Student: The target is a winged helix DNA-binding domain-containing protein from Ignicoccus: MAILLYLAAKGEVKFKTLCKDLKLTPGNAWSHLEKLQREGLIEMKRELPITGSKVSVRLTKKGYERADEILKVISELSNLRYLLSGALEGSEGSEGD

The starting nanobody, numbered sequentially along its chain, is: QVQLQESGGGLVQAGGSLRLSCAASGSDSFFTRMGWYRQAPGKQRELVAHSVTRLNIKYADSVKGRFTISRDNAKNTVYLQMNSLKPEDTAVYYCNAVVDYNFDTSDDYWGQGTQVTVSS

Predicted complex (target, then binder):
Amino acid sequence: MAILLYLAAKGEVKFKTLCKDLKLTPGNAWSHLEKLQREGLIEMKRELPITGSKVSVRLTKKGYERADEILKVISELSNLRYLLSGALEGSEGSEGD
Amino acid sequence: QVQLQESGGGLVQAGGSLRLSCAASGSDSFFTRMGWYRQAPGKQRELVAHSVTRLNIKYADSVKGRFTISRDNAKNTVYLQMNSLKPEDTAVYYCNAVVDYNFDTSDDYWGQGTQVTVSS
Repeated sequence: MAILLYLAAKGEVKFKTLCKDLKLTPGNAWSHLEKLQREGLIEMKRELPITGSKVSVRLTKKGYERADEILKVISELSNLRYLLSGALEGSEGSEGD
Repeated sequence: QVQLQESGGGLVQAGGSLRLSCAASGSDSFFTRMGWYRQAPGKQRELVAHSVTRLNIKYADSVKGRFTISRDNAKNTVYLQMNSLKPEDTAVYYCNAVVDYNFDTSDDYWGQGTQVTVSS
């Protein structure tokens, strides 16, 4: 989940940068990326096969669709929390105006 | 084959509001970015606002706090709510939509533009 949202925001990213930004070990990050690739959610491109530092990662169309579904749920939960805060304060939500 | 159709432009007095819409048609695409650019006479086209994801939104400094971008991905439609309009907001507003996923899919689409004129 976190990797998909990160890639949706970043677009194309190097593997090393992904590990740094998400605070993942290379082994752990690689395992997650391989699973996402098998599910058809990402692609990986190696520019220099001899050096692993040249691996780039991008979402597929399916990956972006999955990320959008996740973000839609997050947005809906955030809206629910807002409405509940308004109810506890005795006011209508902003959409009620 | 993808067509972007803008609407909602027009003439408005300073301090007024307009809501622009841009609907994409012609293919079943997921657009990774949708946004608005504008071009005033004699000036370069500039970014007004774009949305890469539901959470990754960028505004030009000159419109922050006055304009709000939103998207409805089910309709492949992007909106621009423009409040507190100023004469310097007068421009042709262009819709932009981008498909950019995988390493081999990158397409960039533009609307024909809609005129926004803000009078004193």

Tutor: Every structure and outcome here comes from computation, and none from experiment.

Student: The first trial combines F30Y and N102S. In CDR1, F30 lies against the target's Y64, E65 and D68. In CDR3, N102 hydrogen-bonds to the target's E43, R58 and L59 and touches T60. Do these mutations make the binder stickier?

Tutor: No, it is predicted to be less sticky, so the starting design remains the parent. The variant cannot be placed reliably on the target. Serine may be too short to reach E43, but the two mutations can't be judged separately.

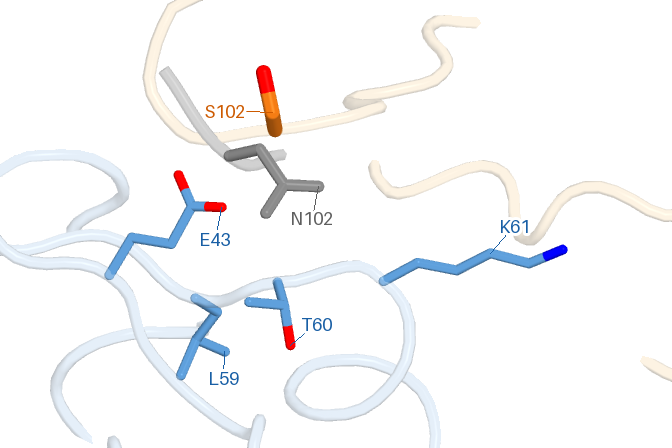
N102S is overlaid on the parent's pose near target E43, L59, T60 and K61, with the old side chain gray, the new orange and target residues blue. Here and below, any dashes link polar atoms that lie close in one sampled model; some don't hold up in repeat predictions, and the text doesn't count them.

Student: Next come N102T and F103W. In CDR3, F103 nestles among the target's E12, E43, M44, K45, S56, V57 and R58. How do you rate the pair?

Tutor: Most likely harmful to predicted binding, with no trustworthy pose. Tryptophan may be too bulky for that site, or the branched threonine may disturb the loop.

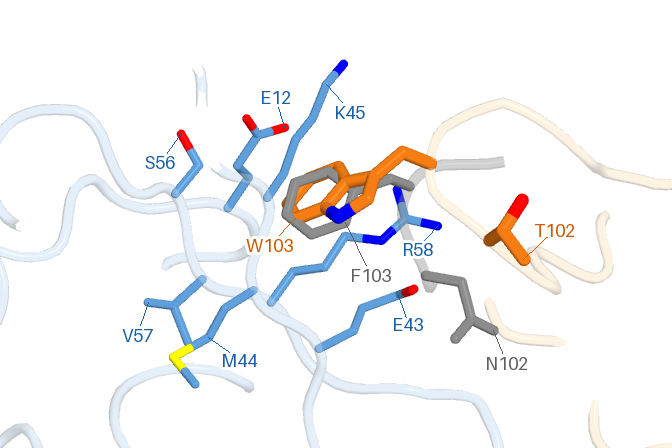
F103W and N102T are shown with target E12, E43 to K45 and S56 to R58.

Student: Take S29A, F30Y and V52F. S29 has no steady contact, F30 rests on the target's Y64, E65 and D68, and V52 in CDR2 just grazes its A8. Should I expect binding to change?

Tutor: Yes, the prediction is a change for the better, and this becomes the parent. F52 covers the target's A8, A9 and G11, Y30 lies on Y64 and D68, and A29 brushes K61. The binder's T53 gains a hydrogen bond to the A8 backbone and its D104 a salt bridge to K45, while R54 loses packing on L71 and N102 loses E43. A ring plausibly covers those tiny target residues better than valine, though no mutation is isolated.

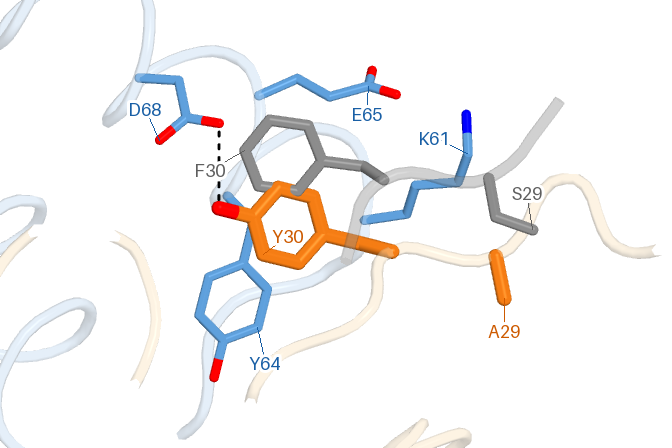
F30Y and S29A are shown with target K61, Y64, E65 and D68.

Student: Do Y30F, N102S and F103W make it stickier? Y30 sits on the target's Y64 and D68, N102 now only skims R58, and F103 keeps its site.

Tutor: No, far less sticky by prediction, and the pose is uncertain. Both tryptophan variants have lost ground, which hints at limited room, but both also altered position 102.

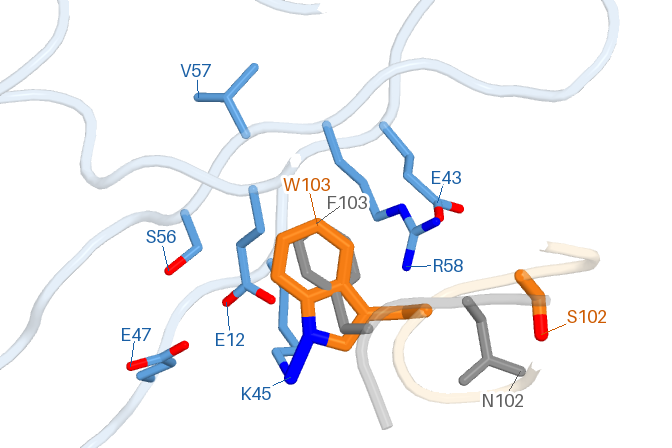
F103W and N102S are shown with target E12, E43, K45, E47 and S56 to R58.

Student: Rate L55N with Y101L. In CDR2, L55 contacts the target's A8, A9 and L71, while Y101 in CDR3 hardly reaches R58.

Tutor: Very harmful, most likely, as the prediction gives no dependable pose. Asparagine puts a polar amide where leucine met nonpolar side chains, which could be the larger cost.

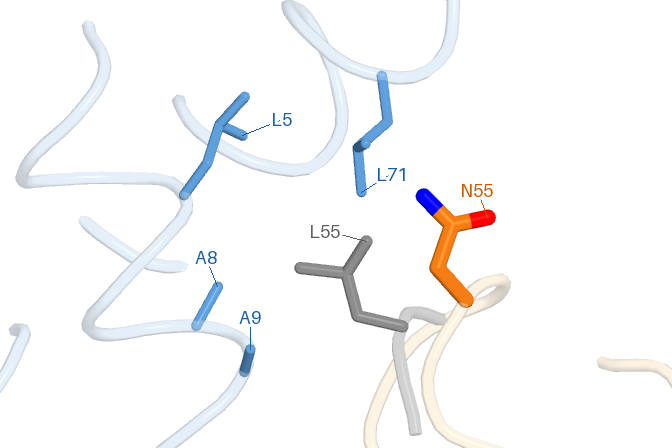
L55N is overlaid on the parent's pose beside target L5, A8, A9 and L71.

Student: Would R54Y and N102S leave binding intact or change it? R54 in CDR2 lightly touches the target's D68, L71 and K72, and N102 skims R58.

Tutor: They change predicted binding greatly for the better, giving a new parent. Y54 packs against D68 and L71, while S102 still only skims R58. The ring probably offers this helix a firmer surface than flexible arginine did. N102S comes along too, so its earlier appearances did not mean serine was unacceptable.

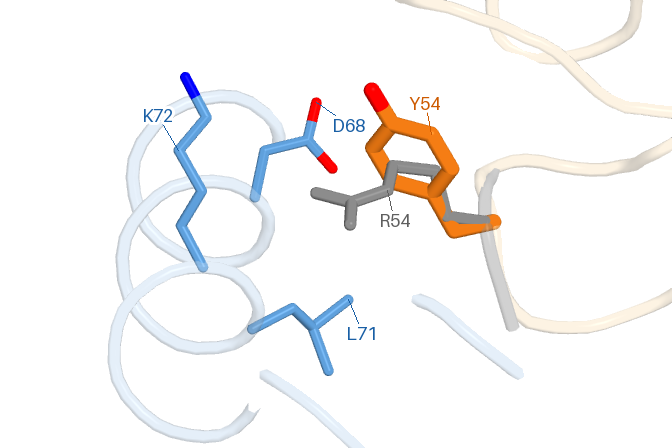
R54Y is shown with target D68, L71 and K72.

Student: Now F52R and D100T. F52 covers the target's A8, A9, G11 and Y64, and D100 in CDR3 hydrogen-bonds through its backbone to R58. Is the binder stickier?

Tutor: No, it is computed to be much less sticky, without a settled pose. Arginine brings charge to a largely nonpolar patch. Threonine could keep the backbone bond, but it removes a negative charge near R58.

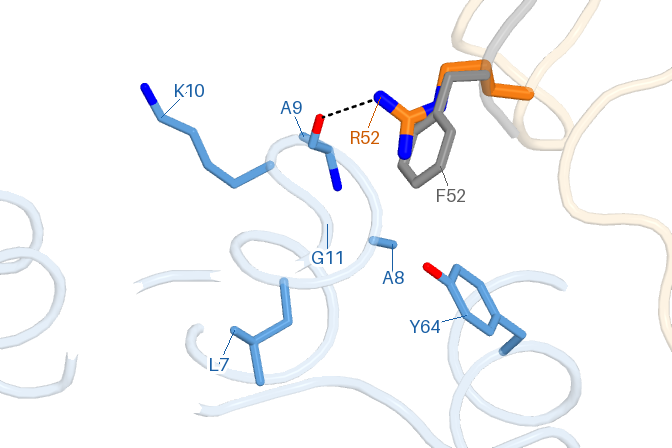
F52R is shown with target L7 to G11 and Y64.

Student: How would you rate Y54F and D100L? Y54 rests on the target's D68 and L71, and D100 has that backbone bond to R58.

Tutor: Strongly harmful in the prediction, which finds no convincing placement. Phenylalanine keeps the ring, and no hydrogen bond was evident for the lost hydroxyl. Removing the aspartate may matter, but the contacts don't settle it.

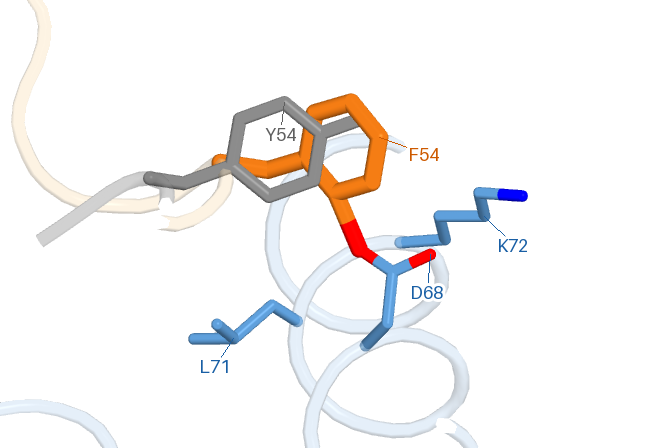
Y54F is shown with target D68, L71 and K72.

Student: What should I expect from D28Y, L55A and Y101G? The backbone of D28 in CDR1 bonds to the target's K61, L55 meets A8, A9 and L71, and Y101 grazes R58.

Tutor: Expect binding to change much for the worse, with no reliable pose. Alanine would leave leucine's space partly empty, and glycine may loosen CDR3. Any of the three could contribute.

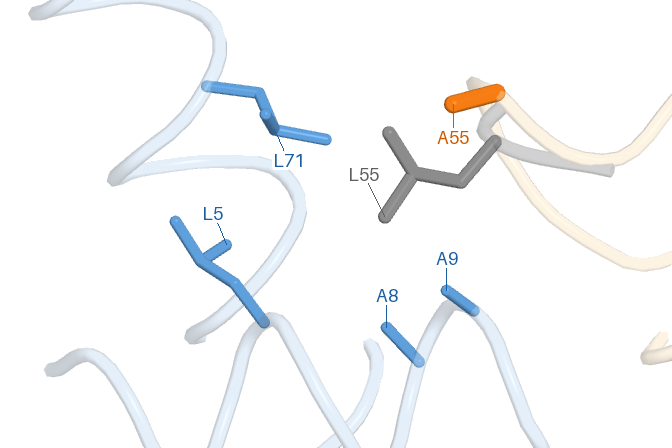
L55A is overlaid on the parent's pose beside target L5, A8, A9 and L71.

Student: Do Y30V and Y101D make it stickier? In this parent, Y30 packs against the target's Y64 and D68 and hydrogen-bonds to D68. Y101 still grazes R58.

Tutor: No, the prediction is far less sticky, and the placement is unclear. Valine has neither the ring nor the hydroxyl, a plausible cause. Any attraction between the new aspartate and R58 doesn't rescue the pair.

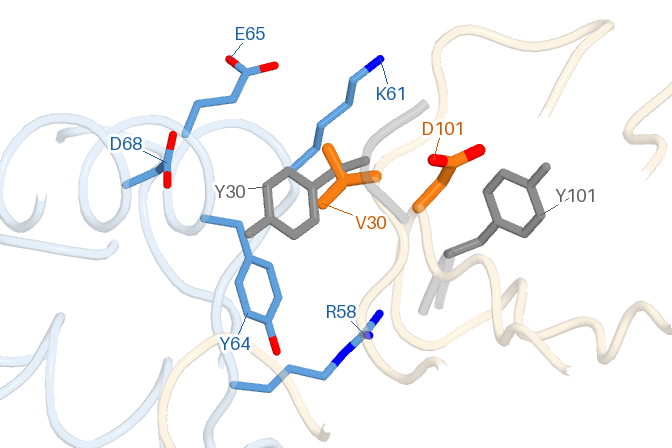
Y30V and Y101D are shown with target R58, K61, Y64, E65 and D68.

Student: Rate F52N and T53G. F52 covers the target's A8, A9, G11 and Y64. Its neighbor T53 touches A8 and Y64 and hydrogen-bonds to the A8 backbone.

Tutor: Most likely very harmful to modelled binding, and no firm pose emerges. Together they remove a ring and the entire threonine side chain, probably stripping away much of CDR2's grip.

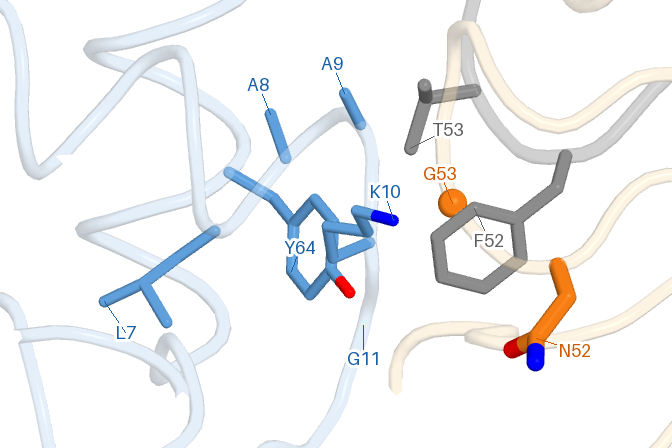
F52N and T53G are shown with target L7 to G11 and Y64.

Student: Will F52L, N56M and F103D leave binding intact? F52 covers that same patch, N56 in CDR2 hydrogen-bonds to the target's A9 backbone, and F103 sits between E12, E43 and their neighbors.

Tutor: They are predicted to change it sharply for the worse, leaving the pose unresolved. Aspartate between two glutamates should be repelled, and methionine lacks asparagine's hydrogen-bonding amide. With those alongside, we learn little about leucine at 52.

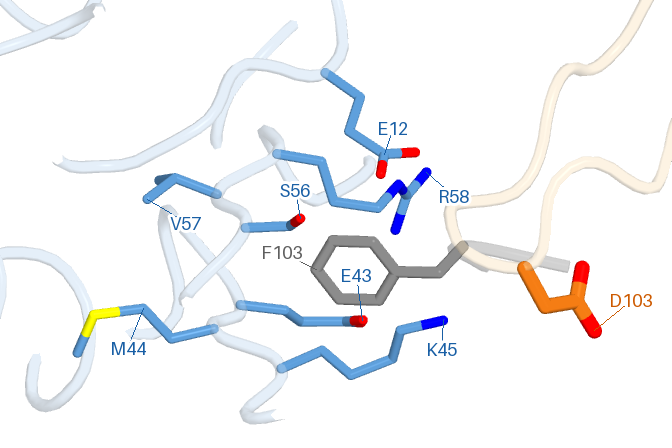
F103D is overlaid on the parent's pose among target E12, E43 to K45 and S56 to R58.

Student: Do Y101A and D107Y make the binder stickier? Y101 grazes the target's R58, and D107, also in CDR3, has no steady contact.

Tutor: Yes, it is predicted to be stickier, and this is the new parent. A101 still just grazes R58 and Y107 makes no lasting contact, so the contacts don't explain the gain. It does suggest that position 101 needs no ring.

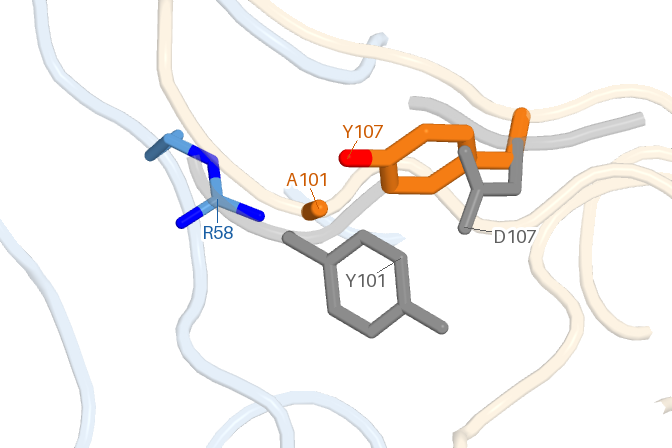
Y101A and D107Y are shown with target R58.

Student: Rate D28T, Y54F and D104Q. D28 brushes the target's K61, Y54 lies on D68 and L71, and D104 in CDR3 forms a salt bridge with K45.

Tutor: Severely harmful, going by the prediction, with no credible pose. Neutral glutamine cannot keep the salt bridge. Y54F has now been in two large losses, but never alone, so the hydroxyl's value stays uncertain.

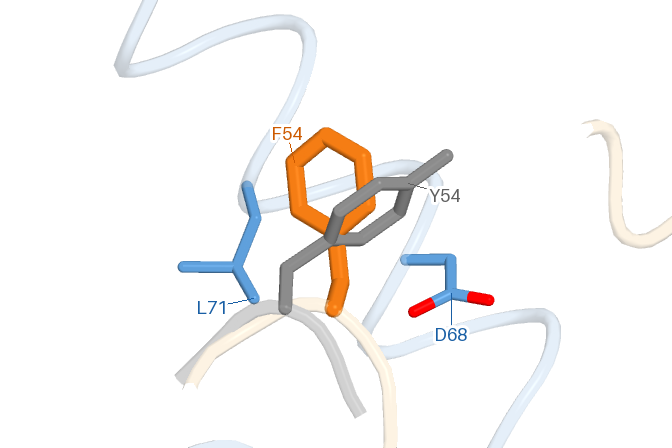
Y54F is shown with target D68 and L71.

Student: Should I expect a change from L55Y, S102F and D104N? L55 contacts the target's A8, A9 and L71, S102 skims R58, and D104 pairs with K45.

Tutor: Yes, a large predicted change for the worse, and the binder shifts. F102 takes the site F103 held, while F103 moves to the target's E47 and E12. N104 bonds through its backbone to E12 in place of the salt bridge. Y55 meets L71, K72 and D97 and bonds to the K72 backbone. Y30 gains K61 but loses its packing on D68, and F52 leaves A8 and A9. The new contacts apparently fail to repay those lost.

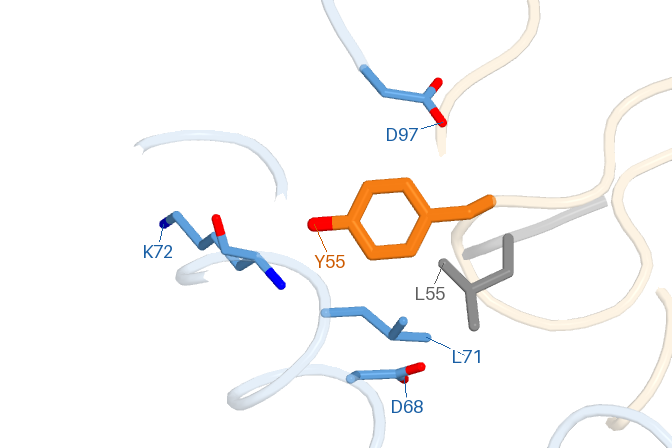
L55Y is shown with target D68, L71, K72 and D97, with the parent overlaid on the new pose.

Student: Do F52S and L55I make it stickier? Both old residues lie on the target's A8 and A9, with F52 also reaching G11 and Y64, and L55 reaching L71.

Tutor: No, predicted stickiness falls a long way. Neither new residue keeps a steady contact, and the binder's T53 no longer packs against Y64. Serine is probably too small for the patch, and isoleucine's different branching may fit poorly too.

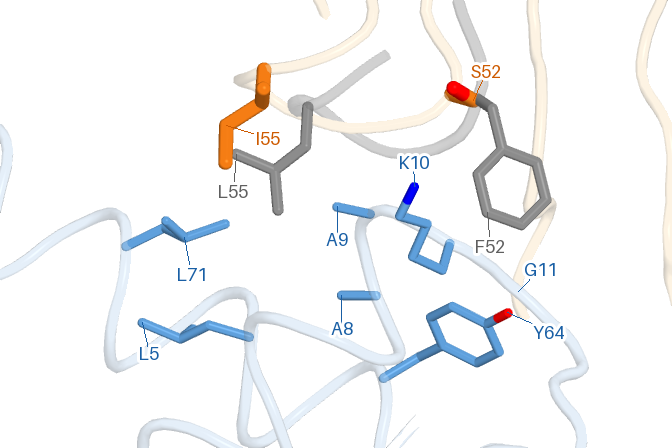
F52S and L55I are shown with target L5, A8 to G11, Y64 and L71.

Student: Which design comes out best overall?

Tutor: The one carrying S29A, F30Y, V52F, R54Y, Y101A, N102S and D107Y. It is predicted to bind far better than the start, with moderate confidence in its interface: QVQLQESGGGLVQAGGSLRLSCAASGSDAYFTRMGWYRQAPGKQRELVAHSFTYLNIKYADSVKGRFTISRDNAKNTVYLQMNSLKPEDTAVYYCNAVVDASFDTSYDYWGQGTQVTVSS

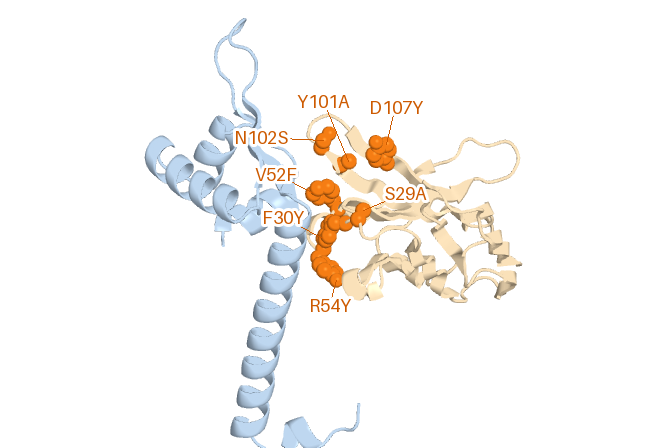
The final complex shows the target in pale blue, the binder in pale orange and side chains that differ from the start as orange spheres.

Student: So what does this target want from a binder?

Tutor: The predictions favor broad coverage of its helices: the binder's F52 over A8, A9, G11 and Y64, L55 against A8, A9 and L71, and tyrosines at 30 and 54 along Y64, D68 and L71. Polar binder residues anchor these, with T53 and N56 bonding to the target's backbone and Y30 and framework N73 to D68. On the target's strands, they favor phenylalanine at binder position 103, aspartate at 104 opposite K45, and keeping D100 near R58. Positions 101 and 102 can be small.

They disfavor small or polar replacements at 52, departures from leucine at 55, tryptophan or aspartate at 103, and a competing ring at 102. Since every trial combined mutations, each preference is an inference.